Scientist: The target is a VapC family toxin of a type II toxin-antitoxin system from an Acidimicrobiaceae bacterium: MKFVDTSWWVAWALPDDARHNDALAMSARLGDGERLLTTSLVVGETWTFLRYRDGHRTAVGFLDEVEDFGSVGKLTVHAVTTEEQPRVWRWLRRHNERPYSSVDATSFEVMRARRLREALTFVLRV

The starting binder is a nanobody, numbered sequentially along its chain: QVQLVETGGGLVQPGGSLRLSCTASGFQSNAIKQTWYRQAPGKQRELVAVIETEARKANYTDSVRGRFTISRDNTKNMVYLQMNSLKPEDTAVYYCNVATPMSWGQGTQVTVSS

In silico complex, binder last:
């Protein structure tokens, strides 16, 4: 199982993204048994980026792809819980080495809790 | 479950041409891209071509640019890969993908040899 962040989704969804072909190449290396994990915050952040940077049709197409991946059991969208929030906020208070977003910090907490060390990303350090 | 069926592979001489076809079923969204990949024996699966549904733009890996053309027929829900000026290094199993890049069909074998 691998985590998927906003940077990968955006690169995958936008043909003009400089990392678009790299995102497609990462997906080509996935086996049939591979499963992906993302969060509701990553989905929301990706939607907002696509809606502002490209348009409504691309952003809807992204949601359709997320739902299709889910319907075939290849993608889980983790709903971020109120029980996770205190751990995420504590992590954010302690880490100032980079300008981490709340989405990044939530992704790190979800990966830690699930013992995930691999991700489809262009920005996350595991 | 997504079903992917690739057809049109075969044995061809160097400089020859083939047209691959792809049908996909069992998904319920408008895919924003449709893709061809290939896997040569003992190698990792690699990108060949992608067509972006919204922009109607096609992109290719450098080794096939100018020789291969990806296209789609919206009325038949079909994706095609026209392969011209085939070389021995194009020998591989070719896979199409729509909507779900983590699901793979059986592929279609392309063999380019003298």
């Amino acid at each position: 199982m691998k985590f998927v962040d906003t940077s990968w989704w955006v690169a995958w969804a936008l043909p003009d993204d400089a990392r678009h072909n790299d995102a497609l190449a990462m997906s080509a290396r996935l086996g049939d048994g591979e499963r992906l994990l993302t969060t509701s915050l990553v989905v929301g952040e990706t939607w907002t980026f696509l809606r502002y940077r490209d348009g409504h049709r691309t952003a809807v197409g992204f949601l359709d792809e997320v739902e299709d991946f889910g319907s075939v059991g290849k993608l889980t969208v983790h709903a971020v819980t109120t029980e996770e929030q205190p751990r995420v906020w504590r992590w954010l208070r302690r880490h100032n080495e980079r300008p981490y977003s709340s989405v990044d910090a939530t992704s790190f907490e979800v990966m830690r809790a699930r013992r995930l060390r691999e991700a489809l990303t262009f920005v996350l350090r595991v | 479950q997504v079903q992917l069926v690739e057809t049109g592979g075969g044995l061809v001489q160097p400089g020859g041409s083939l047209r691959l076809s792809c049908t996909a079923s069992g998904f319920q969204s408008n895919a924003i891209k449709q893709t061809w990949y290939r896997q040569a024996p003992g190698k990792q699966r690699e990108l060949v071509a992608v067509i972006e549904t919204e922009a109607r733009k096609a992109n290719y890996t450098d080794s096939v640019r100018g020789r291969f053309t990806i296209s789609r027929d919206n009325t038949k829900n079909m994706v095609y890969l026209q392969m011209n000026s085939l070389k021995p290094e194009d020998t591989a199993v070719y896979y199409c993908n729509v909507a779900t890049p983590m699901s793979w069909g059986q592929g279609t074998q392309v063999t380019v040899s003298s």

Where does it sit?

Colleague: On a mostly helical face of the target. CDR1 lies against target Trp12 and the acidic stretch around Asp64, Glu65 and Asp68. CDR2 meets target Pro15, Asp16, His20 and Arg57, while CDR3 reaches Leu30, Leu36 and Phe69. All structures and binding outcomes here are predictions, with no affinity measurements behind them.

Scientist: The first round is N30Y+E54D+K57D+P101Q. Binder Asn30 grazes target Asp64 and Glu65, Glu54 and Lys57 form salt bridges with target Arg57 and Asp16, and Pro101 rests on target Ser27 and Phe69. Is this predicted to undermine what the start does well?

Colleague: Yes, it undermines it, and no reliable pose emerges. Placing an aspartate opposite target Asp16 could cause repulsion, but the substitutions can't be judged separately.

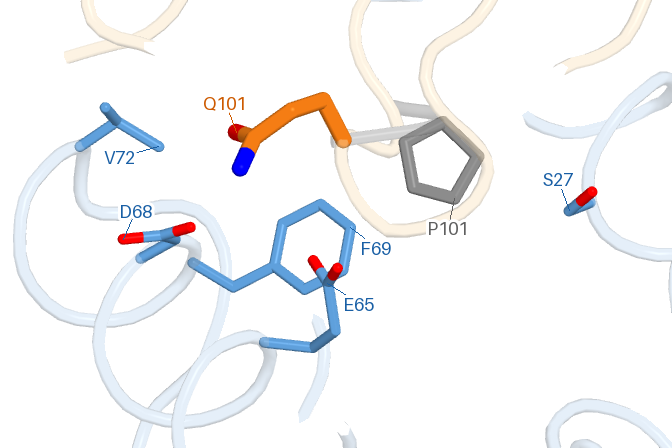
P101Q near target Ser27 and Phe69, with the old side chain gray, the new one orange and target residues blue. Each close-up shows one of several predicted models, with close polar atoms joined by dashes; the text follows the consensus of the predictions, so the two can differ.

Scientist: Next is F27A+S29F+E54Q+A99D. Binder Phe27 and Ala99 brush target Asp68, Ser29 hydrogen-bonds to it, and Glu54 pairs with target Arg57. Does this strengthen predicted binding?

Colleague: No, it gets weaker, with the placement uncertain. Losing the serine hydroxyl or adding an acid near target Glu65 and Asp68 might contribute.

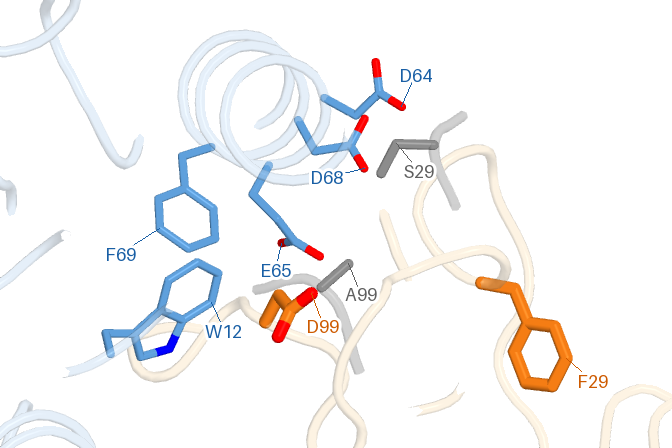
A99D and S29F, overlaid on the earlier pose, near target Asp64, Glu65 and Asp68.

Scientist: I'd welcome your opinion on P101E alone, replacing the proline against target Ser27 and Phe69. Does predicted affinity go up or down?

Colleague: Down, without a dependable pose. A charged carboxylate may be poorly suited to a spot beside that aromatic ring.

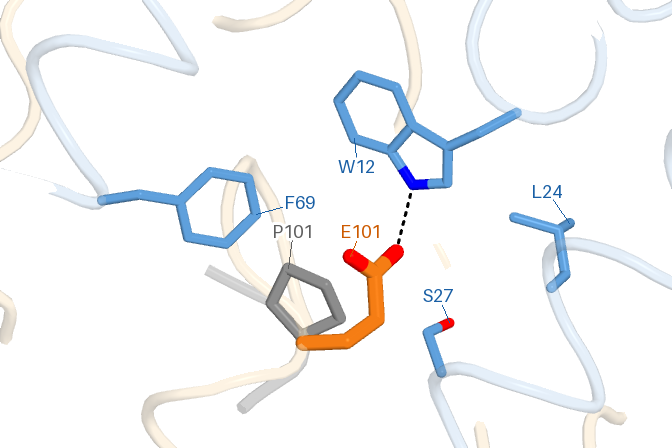
P101E near target Trp12, Ser27 and Phe69.

Scientist: Now S29T+K57N+N59F+M102Q. Binder Ser29 bonds to target Asp68, Lys57 pairs with Asp16, Asn59 skims Pro15 and Asn21, and Met102 lies against Leu30, Leu36, Phe69 and Lys74. Does that undermine the modelled interface?

Colleague: Yes, it ranks worse and has no convincing placement. It gives up a charge pair and puts an amide on a largely nonpolar patch, though neither is tested alone.

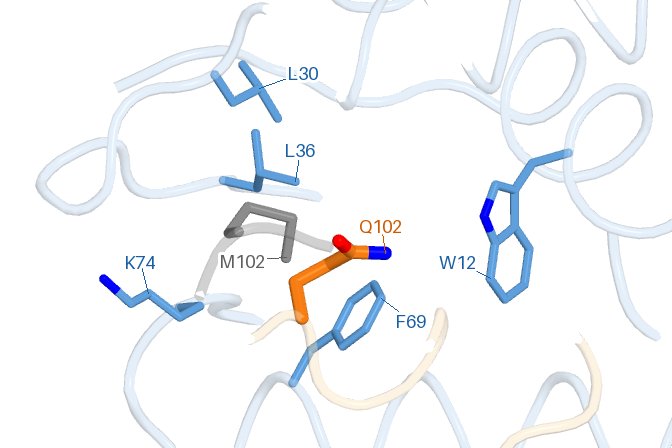
M102Q, overlaid on the earlier pose, near target Leu30, Leu36 and Phe69.

Scientist: What about K33L+E52L+E54V+T100Y? Binder Lys33 hydrogen-bonds to the target's Trp12 backbone and Glu52 to His20. Glu54 pairs with target Arg57, and Thr100 touches Asp68 and Phe69. Is binding expected to strengthen?

Colleague: No, it weakens, and the pose is again unresolved. Several polar interactions become impossible and tyrosine adds bulk, so the cause is unclear. The start remains the running best.

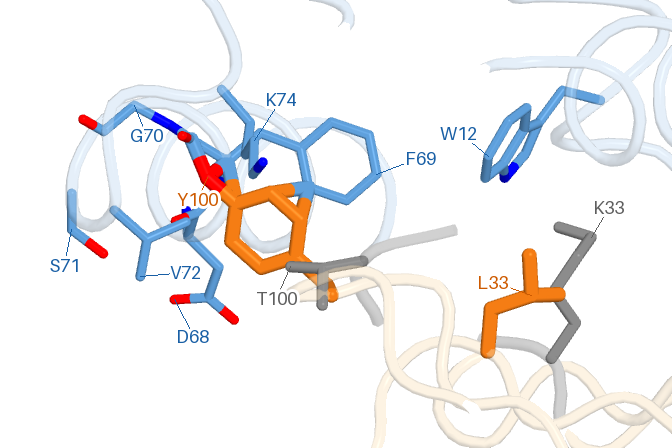
T100Y and K33L near target Trp12, Asp68 and Phe69.

Scientist: S29E replaces the binder serine that touches target Asp64 and bonds to Asp68. Which way does predicted affinity move?

Colleague: Neither direction, it seems. Glu29 finds no lasting partner, and binder Tyr37 loses its bond to target Ser27. The serine's contacts appear dispensable, but the substitution isn't kept.

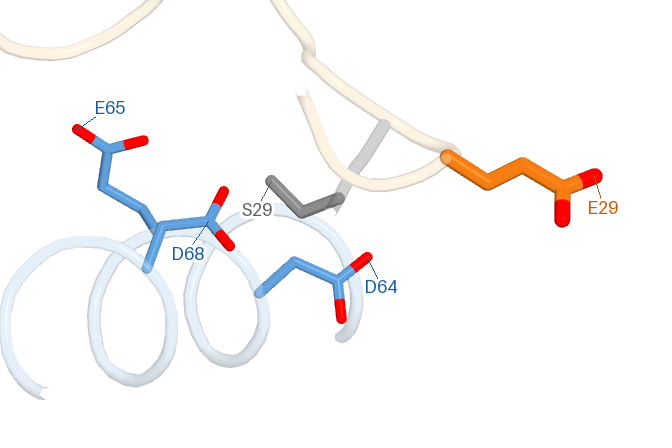
S29E near target Asp64, Glu65 and Asp68.

Scientist: Then I32L. Binder Ile32 sits against target Trp12, Ala13 and Gly61, with its backbone bonded to Glu65. Is this predicted to undermine that fit?

Colleague: No, it builds on it and becomes the running best. Leu32 keeps the backbone bond and lies against target Ala13, Thr58, Gly61 and Glu65, while binder Pro101 gains contact with Trp12. Branching farther from the backbone probably fits this hollow between helices better.

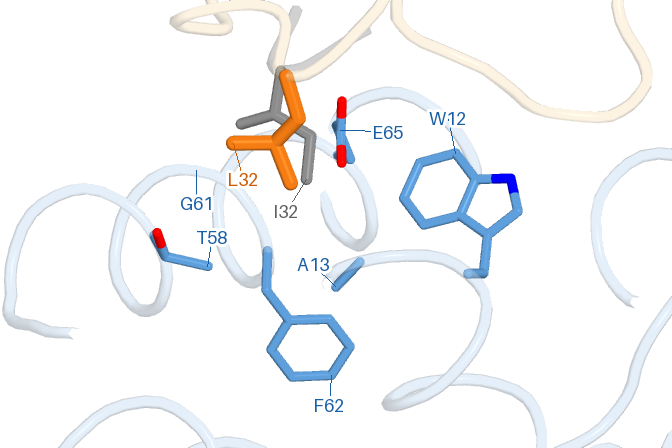
I32L among target Trp12, Ala13, Thr58, Gly61 and Glu65.

Scientist: On that design, T100K replaces the threonine beside target Asp68 and Phe69. Does it strengthen computed binding?

Colleague: No, binding gets much weaker, and no trustworthy pose remains. Despite the nearby acids, the side chain may face a nonpolar space where burying a charge is costly.

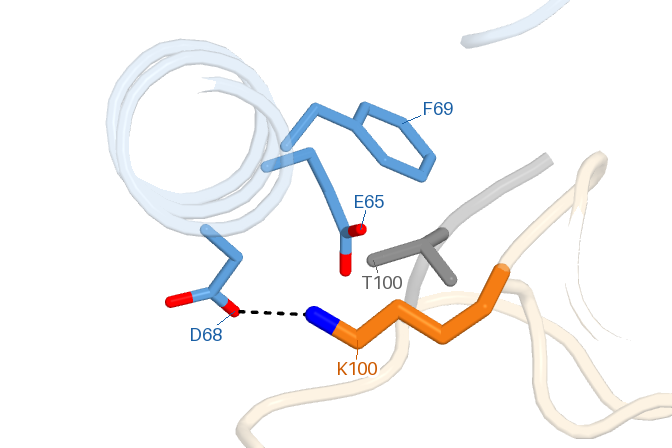
T100K near target Glu65, Asp68 and Phe69.

Scientist: How about E52Y? Binder Glu52 touches target Pro15 and hydrogen-bonds to His20. Is expected affinity up or down?

Colleague: Up, so it is carried forward. Tyr52 still bonds to target His20 and now packs against it as well as Pro15. The ring seems to add contact surface while keeping a polar tip.

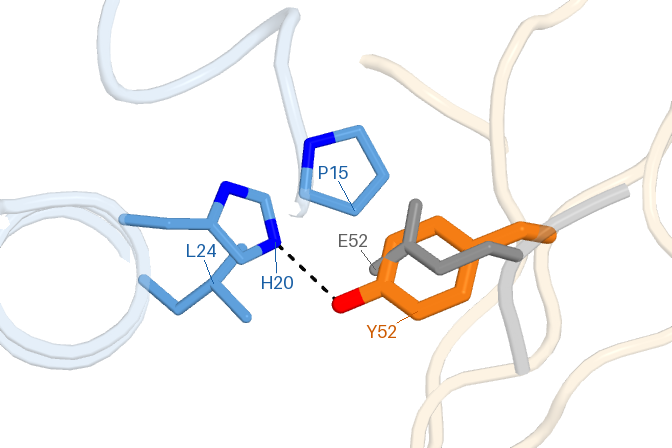
E52Y beside target Pro15 and His20.

Scientist: L32Q changes the binder leucine nestled against target Ala13, Thr58, Gly61 and Glu65. Does it undermine the running best in the predictions?

Colleague: Yes, so leucine stays. Gln32 still touches target Gly61 and Glu65, but loses Ala13, Thr58 and the backbone bond, even as binder Lys33 gains a salt bridge to Glu65. The hollow apparently prefers hydrocarbon to an amide.

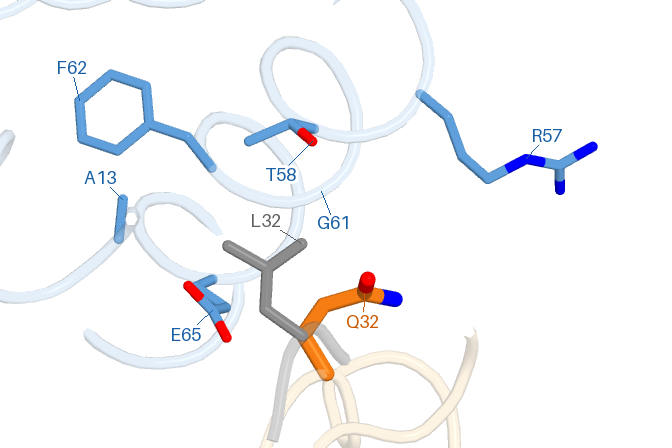
L32Q near target Ala13, Thr58, Gly61 and Glu65.

Scientist: Next, M102T. Binder Met102 now covers target Leu30, Glu34, Leu36 and Phe69. Is predicted binding stronger?

Colleague: No, it stays about the same, and the running best is unchanged. Thr102 retains target Leu30 and Phe69, and its backbone bonds to Lys74. Binder Arg45 and Trp104 gain bonds to the target backbone, perhaps offsetting the reduced packing and Arg45's lost salt bridge to target Asp32.

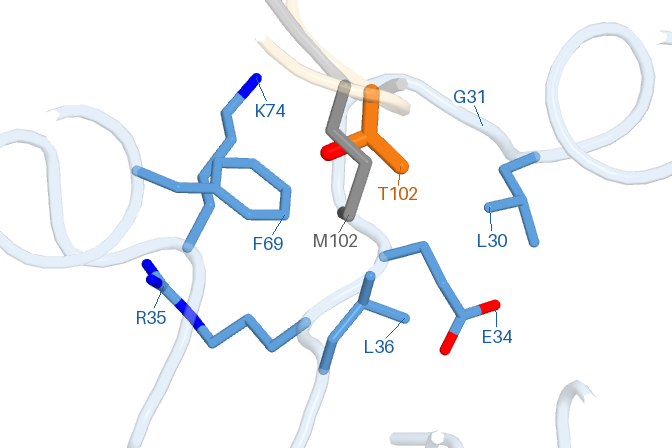
M102T near target Leu30, Leu36, Phe69 and Lys74.

Scientist: Consider N30R+K33F+A99G+M102T. Binder Asn30 bonds to target Asp64, and Lys33 bonds to the Trp12 backbone while touching His20 and Leu24. Ala99 grazes target Trp12 and Glu65, and Met102 sits as before. Where does modelled affinity go?

Colleague: Up, and all are kept. Arg30 forms salt bridges with target Asp64, Glu67 and Asp68, and Phe33 lies against Trp12, His20 and Leu24. Gly99 makes little contact, while Thr102 bonds to the target's Glu34 backbone. A cation on the acidic helix and a ring on the nonpolar patch both make sense. M102T alone is neutral, but the credit can't be divided further.

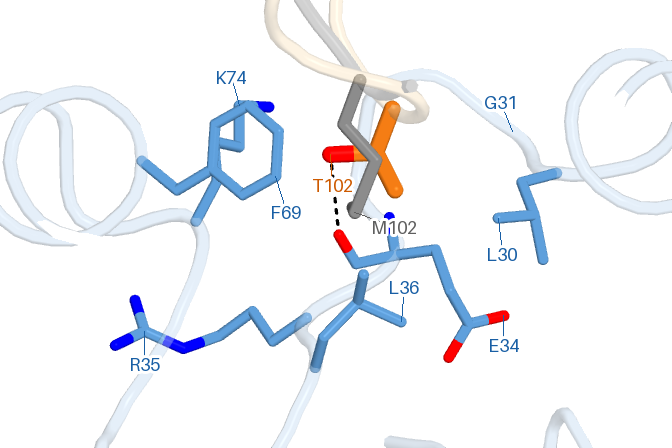
M102T near target Leu30, Glu34 and Leu36.

Scientist: Q28T changes a binder glutamine with no persistent target contact. Is it predicted to undermine the running best?

Colleague: No, it keeps pace, without being adopted. Thr28 hydrogen-bonds to target Asp68, but an exposed bond may gain little over bonding to water.

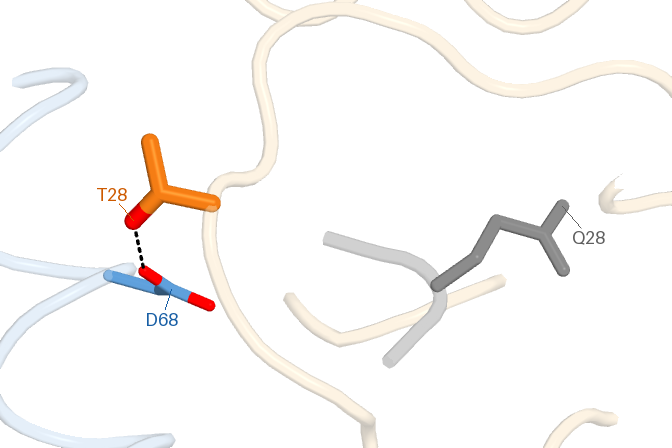
Q28T near target Asp68, with the old binder overlaid on the new pose.

Scientist: Now F27R+F33I+K57A. Binder Phe27 rests on target Asp68 and Val72, Phe33 covers Trp12, His20 and Leu24, and Lys57 pairs with Asp16. Does computed binding strengthen?

Colleague: No, it weakens. Arg27 pairs with target Glu65 and Asp68, but binder Arg30 loses Glu67 and Asp68, suggesting the arginines compete. Ile33 reaches only target Trp12, and Ala57 has no partner. Any of these losses could matter.

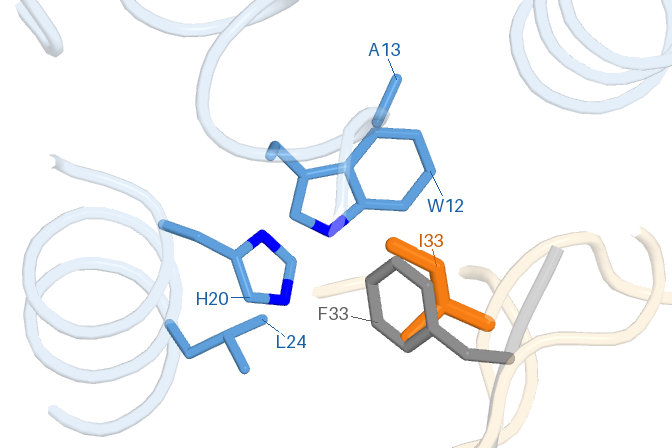
F33I near target Trp12, His20 and Leu24.

Scientist: What's your view of S103G? Binder Ser103 makes only glancing contact with target Asp32 and Lys74. Up or down in predicted affinity?

Colleague: Down. Gly103 has no stable contact, binder Thr102 loses its bond to the target's Glu34 backbone, and binder Leu32 stops packing against Glu65. Glycine may loosen CDR3, though the contacts don't establish that.

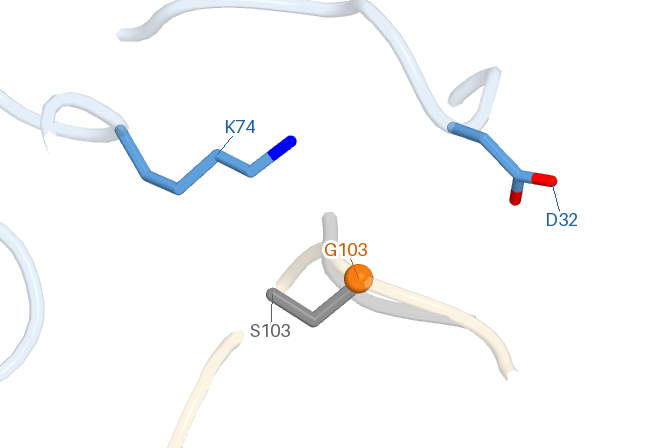
S103G near target Asp32 and Lys74.

Scientist: Y52F alters the binder tyrosine that lies on target Pro15 and His20 and bonds to the histidine. Does that undermine the modelled interface?

Colleague: Yes, it ranks worse. Phe52 keeps the packing but cannot make the hydrogen bond. Only the hydroxyl differs, which suggests that the bond matters as well as the ring.

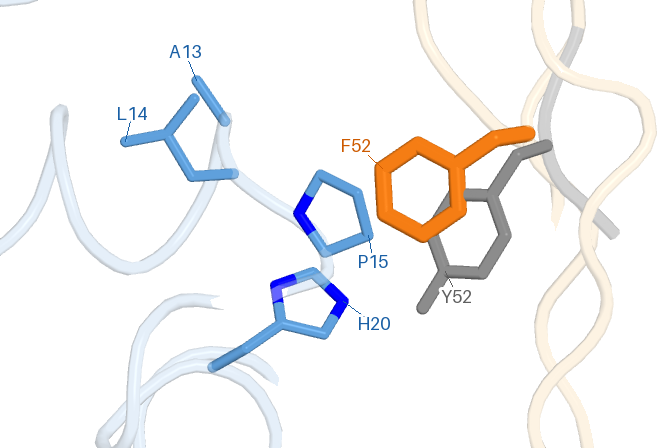
Y52F beside target Pro15 and His20.

Scientist: Take F27I+R30K+Y52F+T102D. Binder Phe27 touches target Asp68 and Val72, Arg30 pairs with the acidic helix, Tyr52 bonds to His20, and Thr102 meets Leu30, Glu34 and Leu36. Is binding expected to strengthen?

Colleague: No, it gets far weaker, with no credible pose. Y52F already costs something alone. Lysine may span the acids less well, and Asp102 brings negative charge near target Glu34, but those effects aren't isolated.

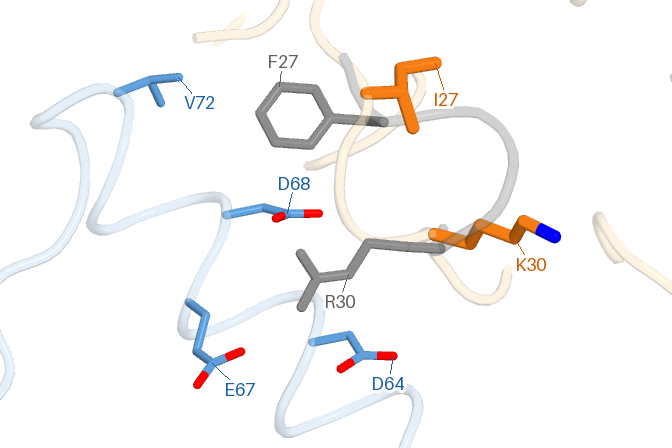
R30K and F27I, overlaid on the earlier pose, near target Asp64, Glu67, Asp68 and Val72.

Scientist: Then Q28T+F33Y+Q34K+P101N. Binder Gln28 and Gln34 have no regular partners, Phe33 covers target Trp12, His20 and Leu24, and Pro101 touches Phe69. Which way does computed affinity go?

Colleague: Down, so the running best stands. Tyr33 bonds to target Trp12 but leaves His20, and Asn101 still touches Phe69. Thr28 and Lys34 stay unengaged. Binder Thr100 gains contacts while Leu32 and Thr102 lose some packing, so there is no clear explanation.

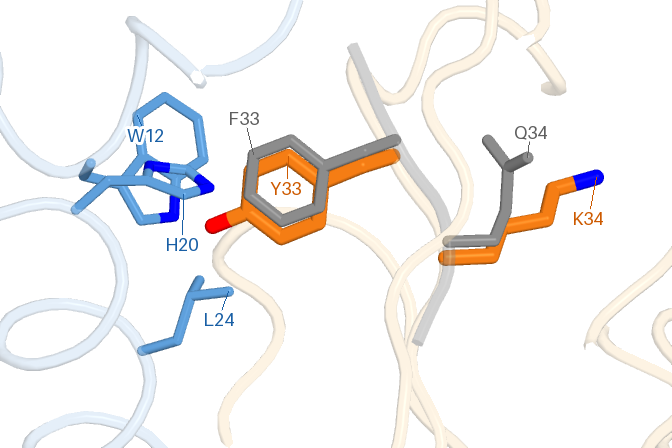
F33Y and Q34K, shown with target Trp12, His20 and Leu24.

Scientist: Next is E54K+T100I+P101N. Binder Glu54 forms a salt bridge with target Arg57, and Thr100 and Pro101 both touch Phe69. Is this predicted to undermine the running best?

Colleague: No, it builds on it by a large margin and is kept. Ile100 packs among target Trp8, Trp9, Trp12, Leu36, Glu65 and Phe69, with its backbone bonded to Glu65. Asn101 only skims Phe69, and Lys54 lies against target Arg57 without a salt bridge. Filling that aromatic pocket is the likeliest explanation, and would fit lysine's poor showing at binder position 100. Removing proline might help the loop settle, but no variant isolates these substitutions.

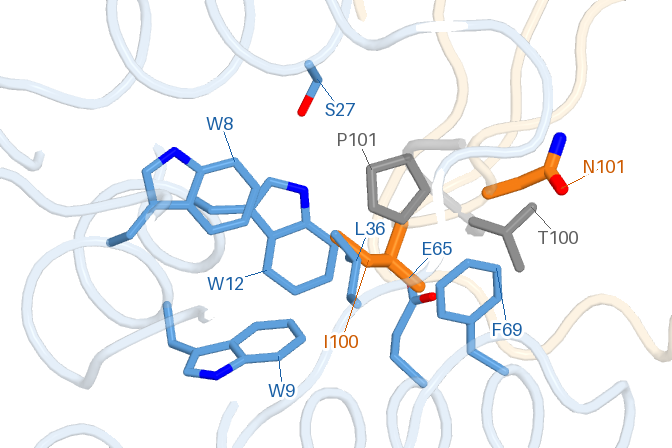
T100I and P101N near target Trp8, Trp9, Trp12, Leu36, Glu65 and Phe69.

Scientist: Which design is best overall?

Colleague: That one, with a confidently modelled interface and predicted binding far better than the start's. It carries N30R+I32L+K33F+E52Y+E54K+A99G+T100I+P101N+M102T: QVQLVETGGGLVQPGGSLRLSCTASGFQSRALFQTWYRQAPGKQRELVAVIYTKARKANYTDSVRGRFTISRDNTKNMVYLQMNSLKPEDTAVYYCNVGINTSWGQGTQVTVSS

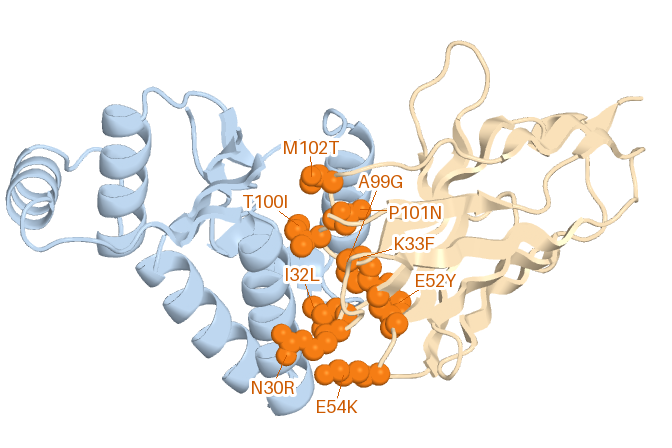
The final complex, with the target pale blue, the binder pale orange and side chains that differ from the start as orange spheres.

Scientist: So what does this target want from a binder?

Colleague: The predictions favor a nonpolar center with well-matched polar contacts around it. Single substitutions support leucine at binder position 32, by target Ala13 and Gly61, and tyrosine at 52, offering both a ring and a hydroxyl to target His20.

Combined substitutions point to isoleucine at binder position 100 for the aromatic pocket, phenylalanine at 33 over target Trp12 and Leu24, and arginine at 30 facing target Asp64, Glu67 and Asp68. Binder Lys57 pairs with target Asp16, and every variant replacing it fares worse, though always alongside other changes. Binder position 102 accepts methionine or threonine, and the salt bridge from position 54 appears dispensable.

The predictions disfavor lysine at binder position 100, glutamate at 101, glutamine at 32, glycine at 103 and removing the hydroxyl from Tyr52.